# Shaping a nanobody against ribosomal protein bL21

A lysine projects from a strand of bL21, a protein of the bacterial large ribosomal subunit, and in the starting model it met four nanobody side chains, two acidic and two hydrophobic. All structures and binding effects described here were calculated, and none has been checked by experiment.

Target sequence: MFAIIRTGGKQYRVAQNDTLLVEKLDAKEGDTVKFDDVLFAEGGKKASVIGKVVSQLRADKILIMKKKRRKHYKRTIGHRQHLTKVEITEVKSA

Starting nanobody: QVQLVESGGGLVQVGGSLRLSCVVSGSISRIIMMGWYRQAPGKRREMVADIDDNDFIFYAGSVKGRFTISRDNAKKTSYLQMNNVKPEDTGVYYCRLISYSYYWGQGTQVTVSS

Co-folded model of the target and the binder:
């Protein structure tokens, strides 16, 4: 069974045991979260998509400029994003 | 504002039963999910049971078949019936509400003794 949810302005097709990276959710590692914005759910009108927070992630943007005799070396690695890794534990509809 | 008040905690013998209650007071527009978490000393808080606004019910594997969650929407109350309790059920039990925001109760101690 699958559903389509919207969270953080993005859509995800989800099934039980899927792992997602979504915009930060205000919950702690191990907590249950519910995705309330279900756009579609296989098998019924009522749908509940439940996840468990695996980790809270943060990527910092780091601009590292190395200047040696060759000055054209520039690298941009990462940018600051606040993401939550969630395992989908339940997809129910009726 | 919104407050969660737990009751029913205490001392219970192994194999016994205990019923926890959580009453939501204050102005809330919508109850999305009510549930129970627990925390034993030195461990992370873990989900025990949840019931959502579609009346779907979710249990931790360690309590499935022994614990029953229910709710009374008119009273804005959730209940956790704990049967056949085990020493590992000892801990502080927290009521959790998902509404506009996430709300937590103060916790009630459950101690299972032999």
């Amino acid at each position: 069974m699958f559903a389509i949810i919207r969270t953080g302005g993005k859509q995800y097709r989800v099934a039980q045991n899927d792992t997602l990276l979504v915009e930060k959710l205000d919950a702690k590692e191990g907590d249950t979260v519910k995705f309330d914005d279900v756009l579609f759910a296989e098998g019924g009108k009522k749908a509940s998509v439940i996840g468990k927070v695996v980790s809270q992630l943060r990527a910092d943007k780091i601009l590292i400029m190395k200047k040696k005799r060759r000055k054209h070396y520039k690298r941009t690695i990462g940018h600051r994003q606040h993401l939550t890794k969630v395992e989908i534990t339940e997809v129910k509809s009726a | 504002q919104v407050q969660l008040v737990e009751s029913g905690g205490g001392l219970v013998q192994v194999g016994g039963s205990l019923r926890l209650s959580c009453v939501v007071s204050g102005s809330i527009s919508r109850i999305i999910m009510m549930g129970w978490y627990r925390q034993a000393p030195g461990k992370r808080r873990e989900m025990v049971a949840d019931i959502d606004d579609n009346d779907f019910i979710f249990y931790a594997g360690s309590v499935k078949g022994r614990f029953t969650i229910s709710r009374d929407n008119a009273k804005k109350t959730s209940y956790l019936q704990m049967n056949n309790v085990k020493p590992e059920d000892t801990g502080v039990y927290y009521c959790r509400l998902i509404s506009y925001s996430y709300y937590w109760g103060q916790g009630t101690q459950v101690t299972v003794s032999s």

Residues are numbered sequentially along each chain, without an antibody numbering scheme. That lysine is target Lys34, and its partners were Ile32 and Met33 in the nanobody's CDR1 loop and Asp52 and Asp53 in CDR2. All changes below are to the nanobody.

## 1. Ile57Ala

Ile57, in CDR2, hydrogen-bonded to target Lys92 through its backbone. With alanine there, computed binding went up, and the change was kept.

Ala57 only grazed Lys92, but nanobody Asp50 now packed and hydrogen-bonded against target Thr32. The smaller side chain may have let CDR2 settle differently.

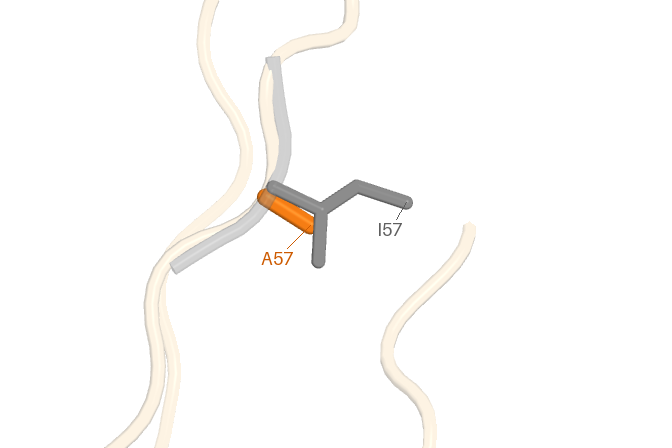
Ile57Ala, with the old side chain gray and the new one orange; target residues, blue in these close-ups, are too distant to appear here. These views use one predicted model apiece and draw its polar contacts as dashes; only those that persist from model to model count as bonds in the text.

## 2. Asn54Leu/Phe58Met

In CDR2, Asn54 touched target Lys46 and hydrogen-bonded to Ser48 and the Ala47 backbone, while Phe58 lay against target Ile50, Glu90 and Lys92. The calculation favored the pair, and both were carried forward.

Leu54 gave up the hydrogen bonds and packed against target Lys46, Ala47 and Ala94. Met58 retained only Ile50, which nanobody Phe56 now also reached. Two alanines and a lysine's hydrocarbon stem plausibly suit leucine, although neither change was tried alone.

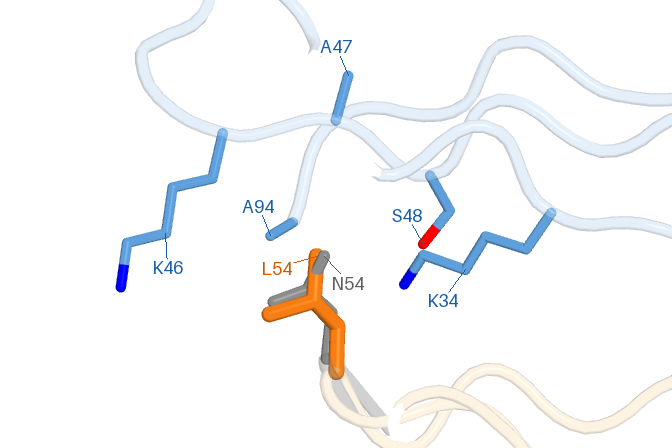
Asn54Leu beside target Lys46, Ala47, Ser48 and Ala94.

## 3. Asp52Gln/Leu54Gln

Asp52 formed a salt bridge with target Lys34 and a hydrogen bond with Ser48; Leu54 covered the patch around target Ala47. This design was a far poorer predicted binder than design 2.

No reliable binding mode emerged. Glutamine cannot form a salt bridge at 52 and is more polar than leucine at 54, so either change could have hurt.

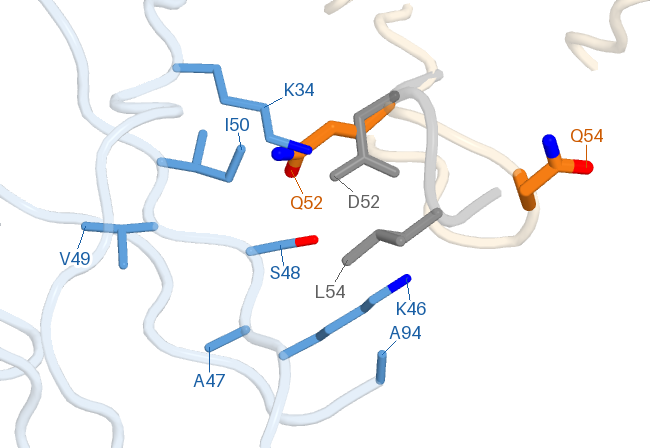
Asp52Gln/Leu54Gln laid onto the earlier pose, near target Lys34, Ala47, Ser48 and Ala94.

## 4. Phe56Thr/Arg96Thr

Phe56 spanned target Ser48, Ile50, Glu90 and Lys92, and Arg96, in CDR3, hydrogen-bonded to the backbone of target Thr32. Computed binding fell steeply.

The nanobody could not be placed with confidence. Threonine is probably too short to reproduce either arginine's reach or the ring's coverage.

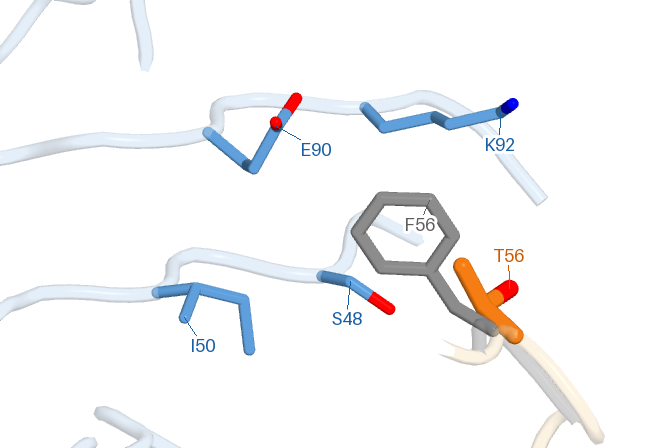
Phe56Thr laid onto the earlier pose, near target Ser48, Ile50, Glu90 and Lys92.

## 5. Leu54Phe/Phe56Leu

This design swapped two CDR2 residues: the leucine against target Lys46, Ala47 and Ala94, and the phenylalanine across the strands bearing Ile50 and Glu90. It was strongly disfavored by the calculation, leaving design 2 in the lead.

The pose was uncertain. A ring at 54 may have been too bulky, though this pair alone could not separate the two effects.

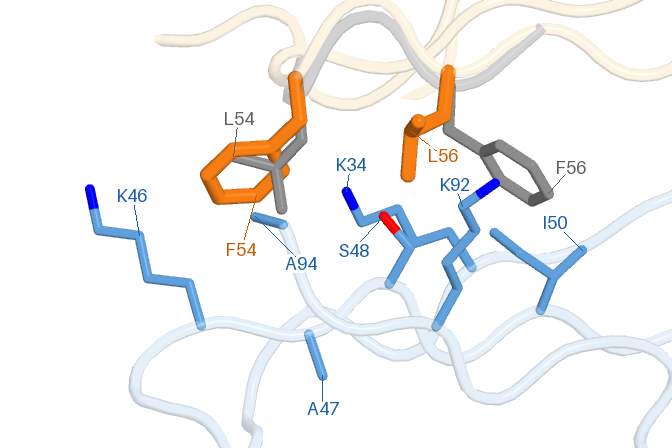
Leu54Phe/Phe56Leu laid onto the earlier pose, near target Lys46, Ala47, Ile50, Lys92 and Ala94.

## 6. Phe56Leu/Tyr100Lys

Phe56 again started against target Ser48, Ile50, Glu90 and Lys92, whereas Tyr100, in CDR3, had no lasting contact. The result was a better predicted binder and became the best design so far.

Leu56 packed only against target Glu90, and Lys100 made no stable contact either, so the contacts do not explain the gain. The ring at 56 was dispensable here, which points to Phe54 as the likelier problem in design 5.

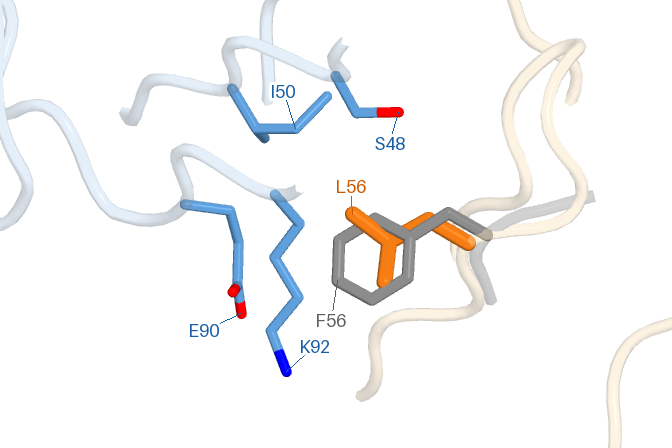
Phe56Leu beside target Ser48, Ile50, Glu90 and Lys92.

## 7. Arg30Lys/Asp53Gly

Arg30, in CDR1, formed a salt bridge with target Asp36. Asp53 formed one with target Lys34, while sitting close to the like-charged Asp36. Computed binding dropped far below that of design 6.

Modeling gave no dependable pose. Glycine removes a partner for Lys34 and loosens the backbone, and lysine, though still positive, may not match arginine's geometry.

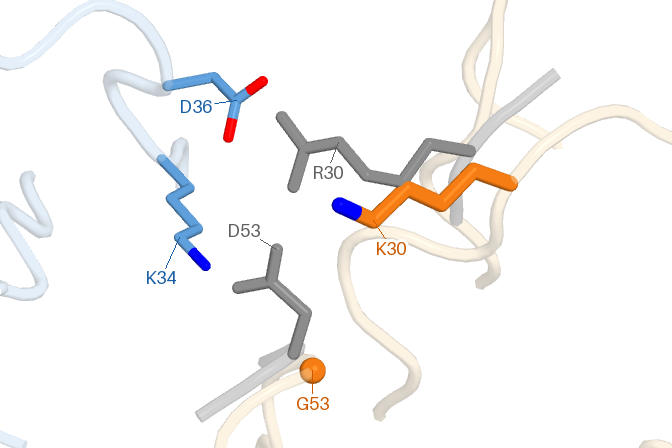
Arg30Lys/Asp53Gly near target Lys34 and Asp36.

## 8. Ile32Val/Asp53Ile

Ile32 rested on target Lys34 and Asp36, the same residues that Asp53 faced. The calculation weighed heavily against this pair.

How the variant would sit was unclear. Isoleucine at 53 would remove any repulsion from Asp36, but also the probably more valuable salt bridge to Lys34. Valine at 32 would offer less packing surface.

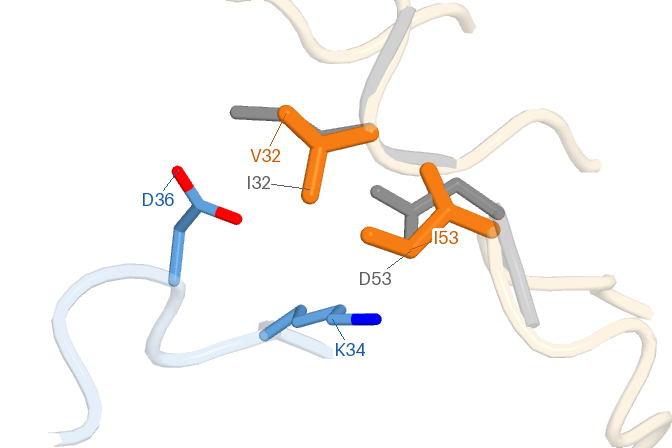
Ile32Val/Asp53Ile laid onto the earlier pose, near target Lys34 and Asp36.

## 9. Asp52Glu/Asp53Glu

Both aspartates paired with target Lys34, and Asp52 also hydrogen-bonded to target Ser48. Lengthening each by one carbon produced a much poorer predicted binder.

Both glutamates still formed salt bridges to Lys34. However, the Ser48 hydrogen bond disappeared, and nanobody Leu54 lost target Lys46 and Ala47. Charge alone was apparently insufficient: the longer side chains may have pushed the loop away.

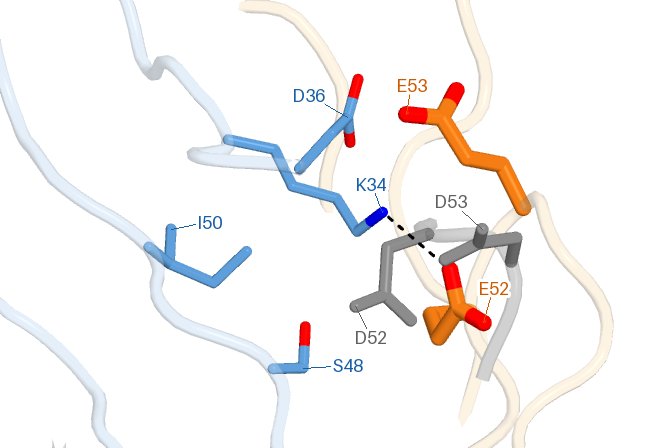
Asp52Glu/Asp53Glu beside target Lys34, Asp36 and Ser48.

## 10. Ile32Asp/Leu54Ile

Ile32 packed against target Lys34 and Asp36, and Leu54 against target Lys46, Ala47 and Ala94. Computed binding went down sharply.

No convincing complex was obtained. Aspartate at 32 would replace hydrophobic packing with another negative charge near Asp36, while isoleucine, branching closer to the backbone, may fit poorly at 54.

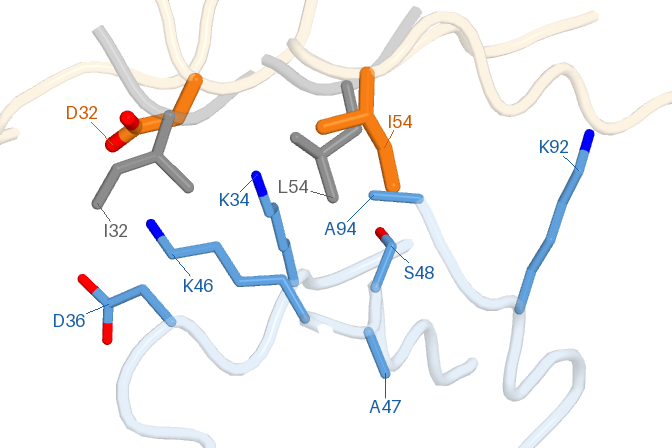
Ile32Asp/Leu54Ile near target Lys34, Asp36, Lys46, Ala47 and Ala94.

## 11. Asp52Trp/Leu54Ile

Here the changes fell on Asp52, which linked target Lys34 and Ser48, and on Leu54, beside target Ala47. The design was strongly disfavored.

Its placement remained unresolved. Tryptophan puts a large neutral ring where a small acid had fitted. Ile54 had now appeared in two losing pairs, but its own effect was unknown.

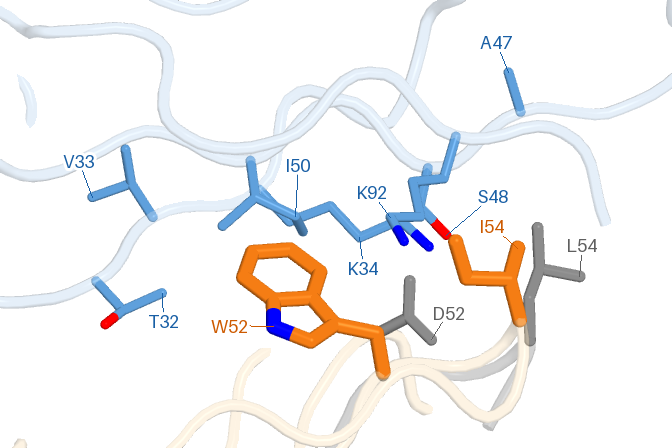
Asp52Trp/Leu54Ile laid onto the earlier pose, near target Lys34, Ala47, Ser48 and Ile50.

## 12. Met33Asp/Arg96Thr

Met33 lay against target Thr32 and Lys34, and Arg96 bonded to that threonine's backbone. Predicted binding was much weaker than for design 6.

The model settled on no trustworthy pose. Both changes probably loosened the hold on this strand, one by removing nonpolar packing and the other by shortening a hydrogen-bond donor.

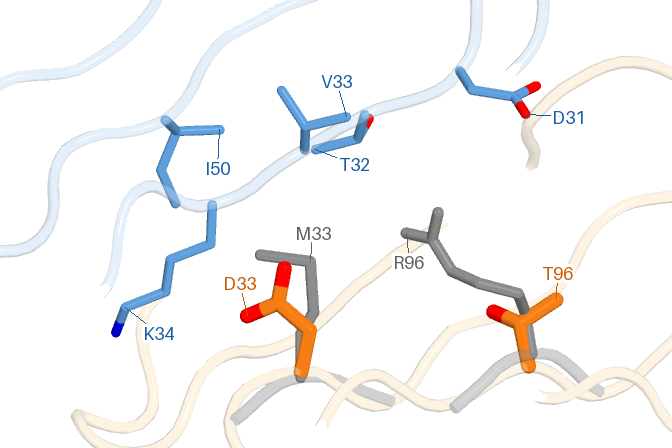
Met33Asp/Arg96Thr laid onto the earlier pose, near target Asp31, Thr32 and Lys34.

## 13. Asp50Asn/Leu54Met

Asp50, in CDR2, packed and hydrogen-bonded against target Thr32, while Leu54 touched target Lys46, Ala47 and Ala94. These conservative changes lowered computed binding by a wide margin.

Asn50 kept both interactions, and Met54 lost only Ala94. Nanobody Arg96 even gained a salt bridge to target Asp31, and Tyr102 reached target Ala27. The lost charge or altered packing may matter, but the contacts hardly account for so large a drop.

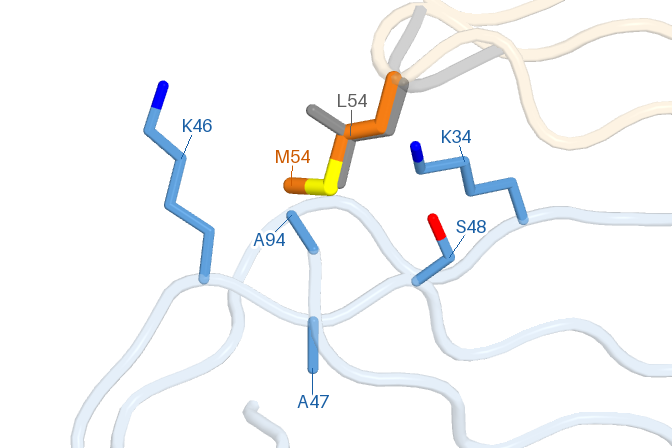
Leu54Met beside target Lys46, Ala47 and Ala94.

## 14. Leu56Ile/Tyr102His

Leu56 touched target Glu90, and Tyr102, in CDR3, packed against target Asp26 and Val33. The calculation clearly rejected the pair, with a large fall in predicted binding.

Ile56 shifted to target Lys92, and His102 traded its packing for a hydrogen bond to the Asp26 backbone. Nanobody Met33 and Met58 gained contacts with target Ile50 and Glu90, respectively. These may not have compensated for losing tyrosine's broad ring.

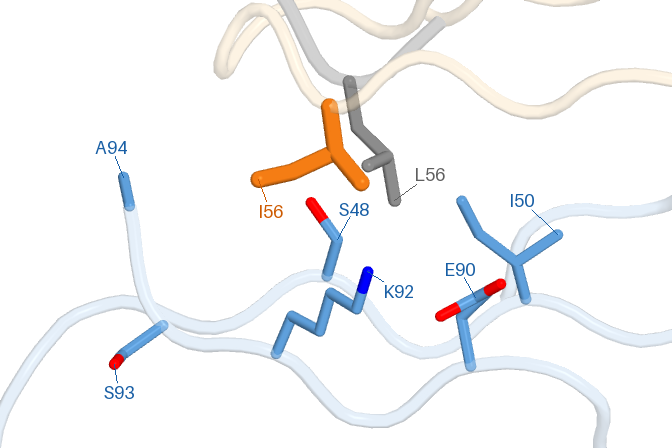
Leu56Ile beside target Ile50, Glu90 and Lys92.

## 15. Met58Phe/Arg96Leu

Met58, against target Ile50, reverted to phenylalanine, and leucine replaced Arg96, the partner of the target Thr32 backbone. This made a far poorer predicted binder.

The binding mode was uncertain. Leucine's side chain cannot hydrogen-bond, and Phe58 had been accommodated in the starting design, so suspicion falls more on position 96, without proof.

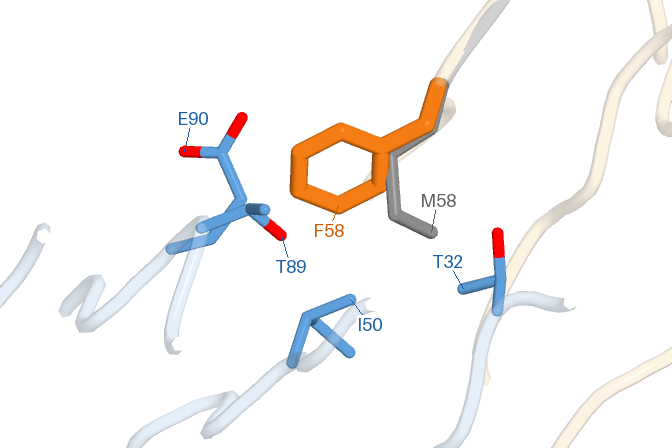
Met58Phe laid onto the earlier pose, near target Thr32, Ile50 and Glu90.

## 16. Asp52Tyr/Asp53Gln

Asp52 and Asp53 supplied the two salt bridges to target Lys34. With tyrosine and glutamine in their places, computed binding declined steeply.

No credible pose was found. Both replacements are larger and neutral, so the lysine presumably lost its close charge partners.

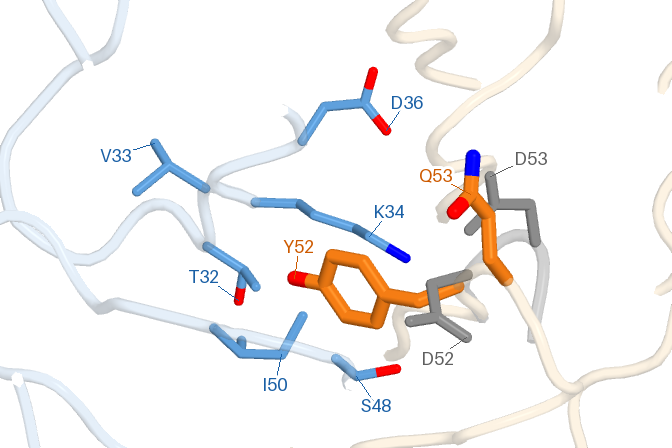
Asp52Tyr/Asp53Gln laid onto the earlier pose, near target Lys34, Asp36 and Ser48.

## What the predictions favor

Design 6 was the best overall, carrying Asn54Leu/Phe56Leu/Ile57Ala/Phe58Met/Tyr100Lys. It had a confidently modeled interface and was a far better predicted binder than the start.

Final nanobody: QVQLVESGGGLVQVGGSLRLSCVVSGSISRIIMMGWYRQAPGKRREMVADIDDLDLAMYAGSVKGRFTISRDNAKKTSYLQMNNVKPEDTGVYYCRLISKSYYWGQGTQVTVSS

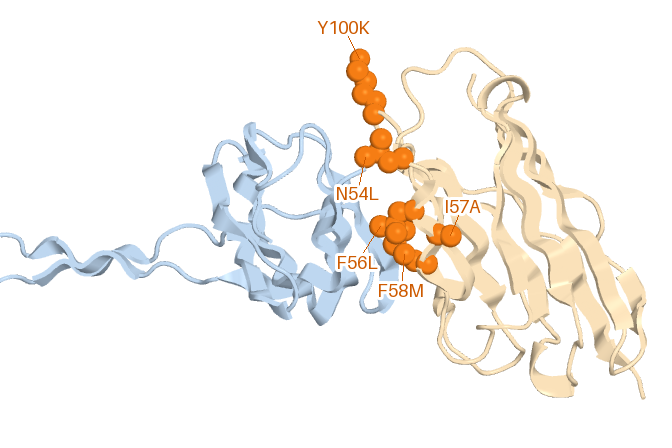
The final complex, with the target pale blue, the nanobody pale orange and the changed side chains as orange spheres.

The predictions favor short acids at nanobody positions 52 and 53 to meet target Lys34, with hydrophobic Ile32 and Met33 alongside. They favor keeping Arg30 for target Asp36, Asp50 and Arg96 for target Thr32, and Tyr102 for target Asp26 and Val33. In the framework, Arg44 paired with target Glu29, Arg45 with Asp31, and Tyr37 bonded to the Thr32 backbone, though these were never varied.

Along CDR2, the calculations prefer moderate nonpolar side chains: Leu54 against target Lys46, Ala47 and Ala94, Leu56 against Glu90 and Met58 against Ile50, with a small alanine at 57. Only Ile57Ala was tested alone, so the other preferences are inferred from pairs.

The predictions argue against neutralizing or lengthening the acids around target Lys34, putting acids at nanobody 32 or 33, shortening Arg96, or assuming that a similar side chain can stand in for Leu54.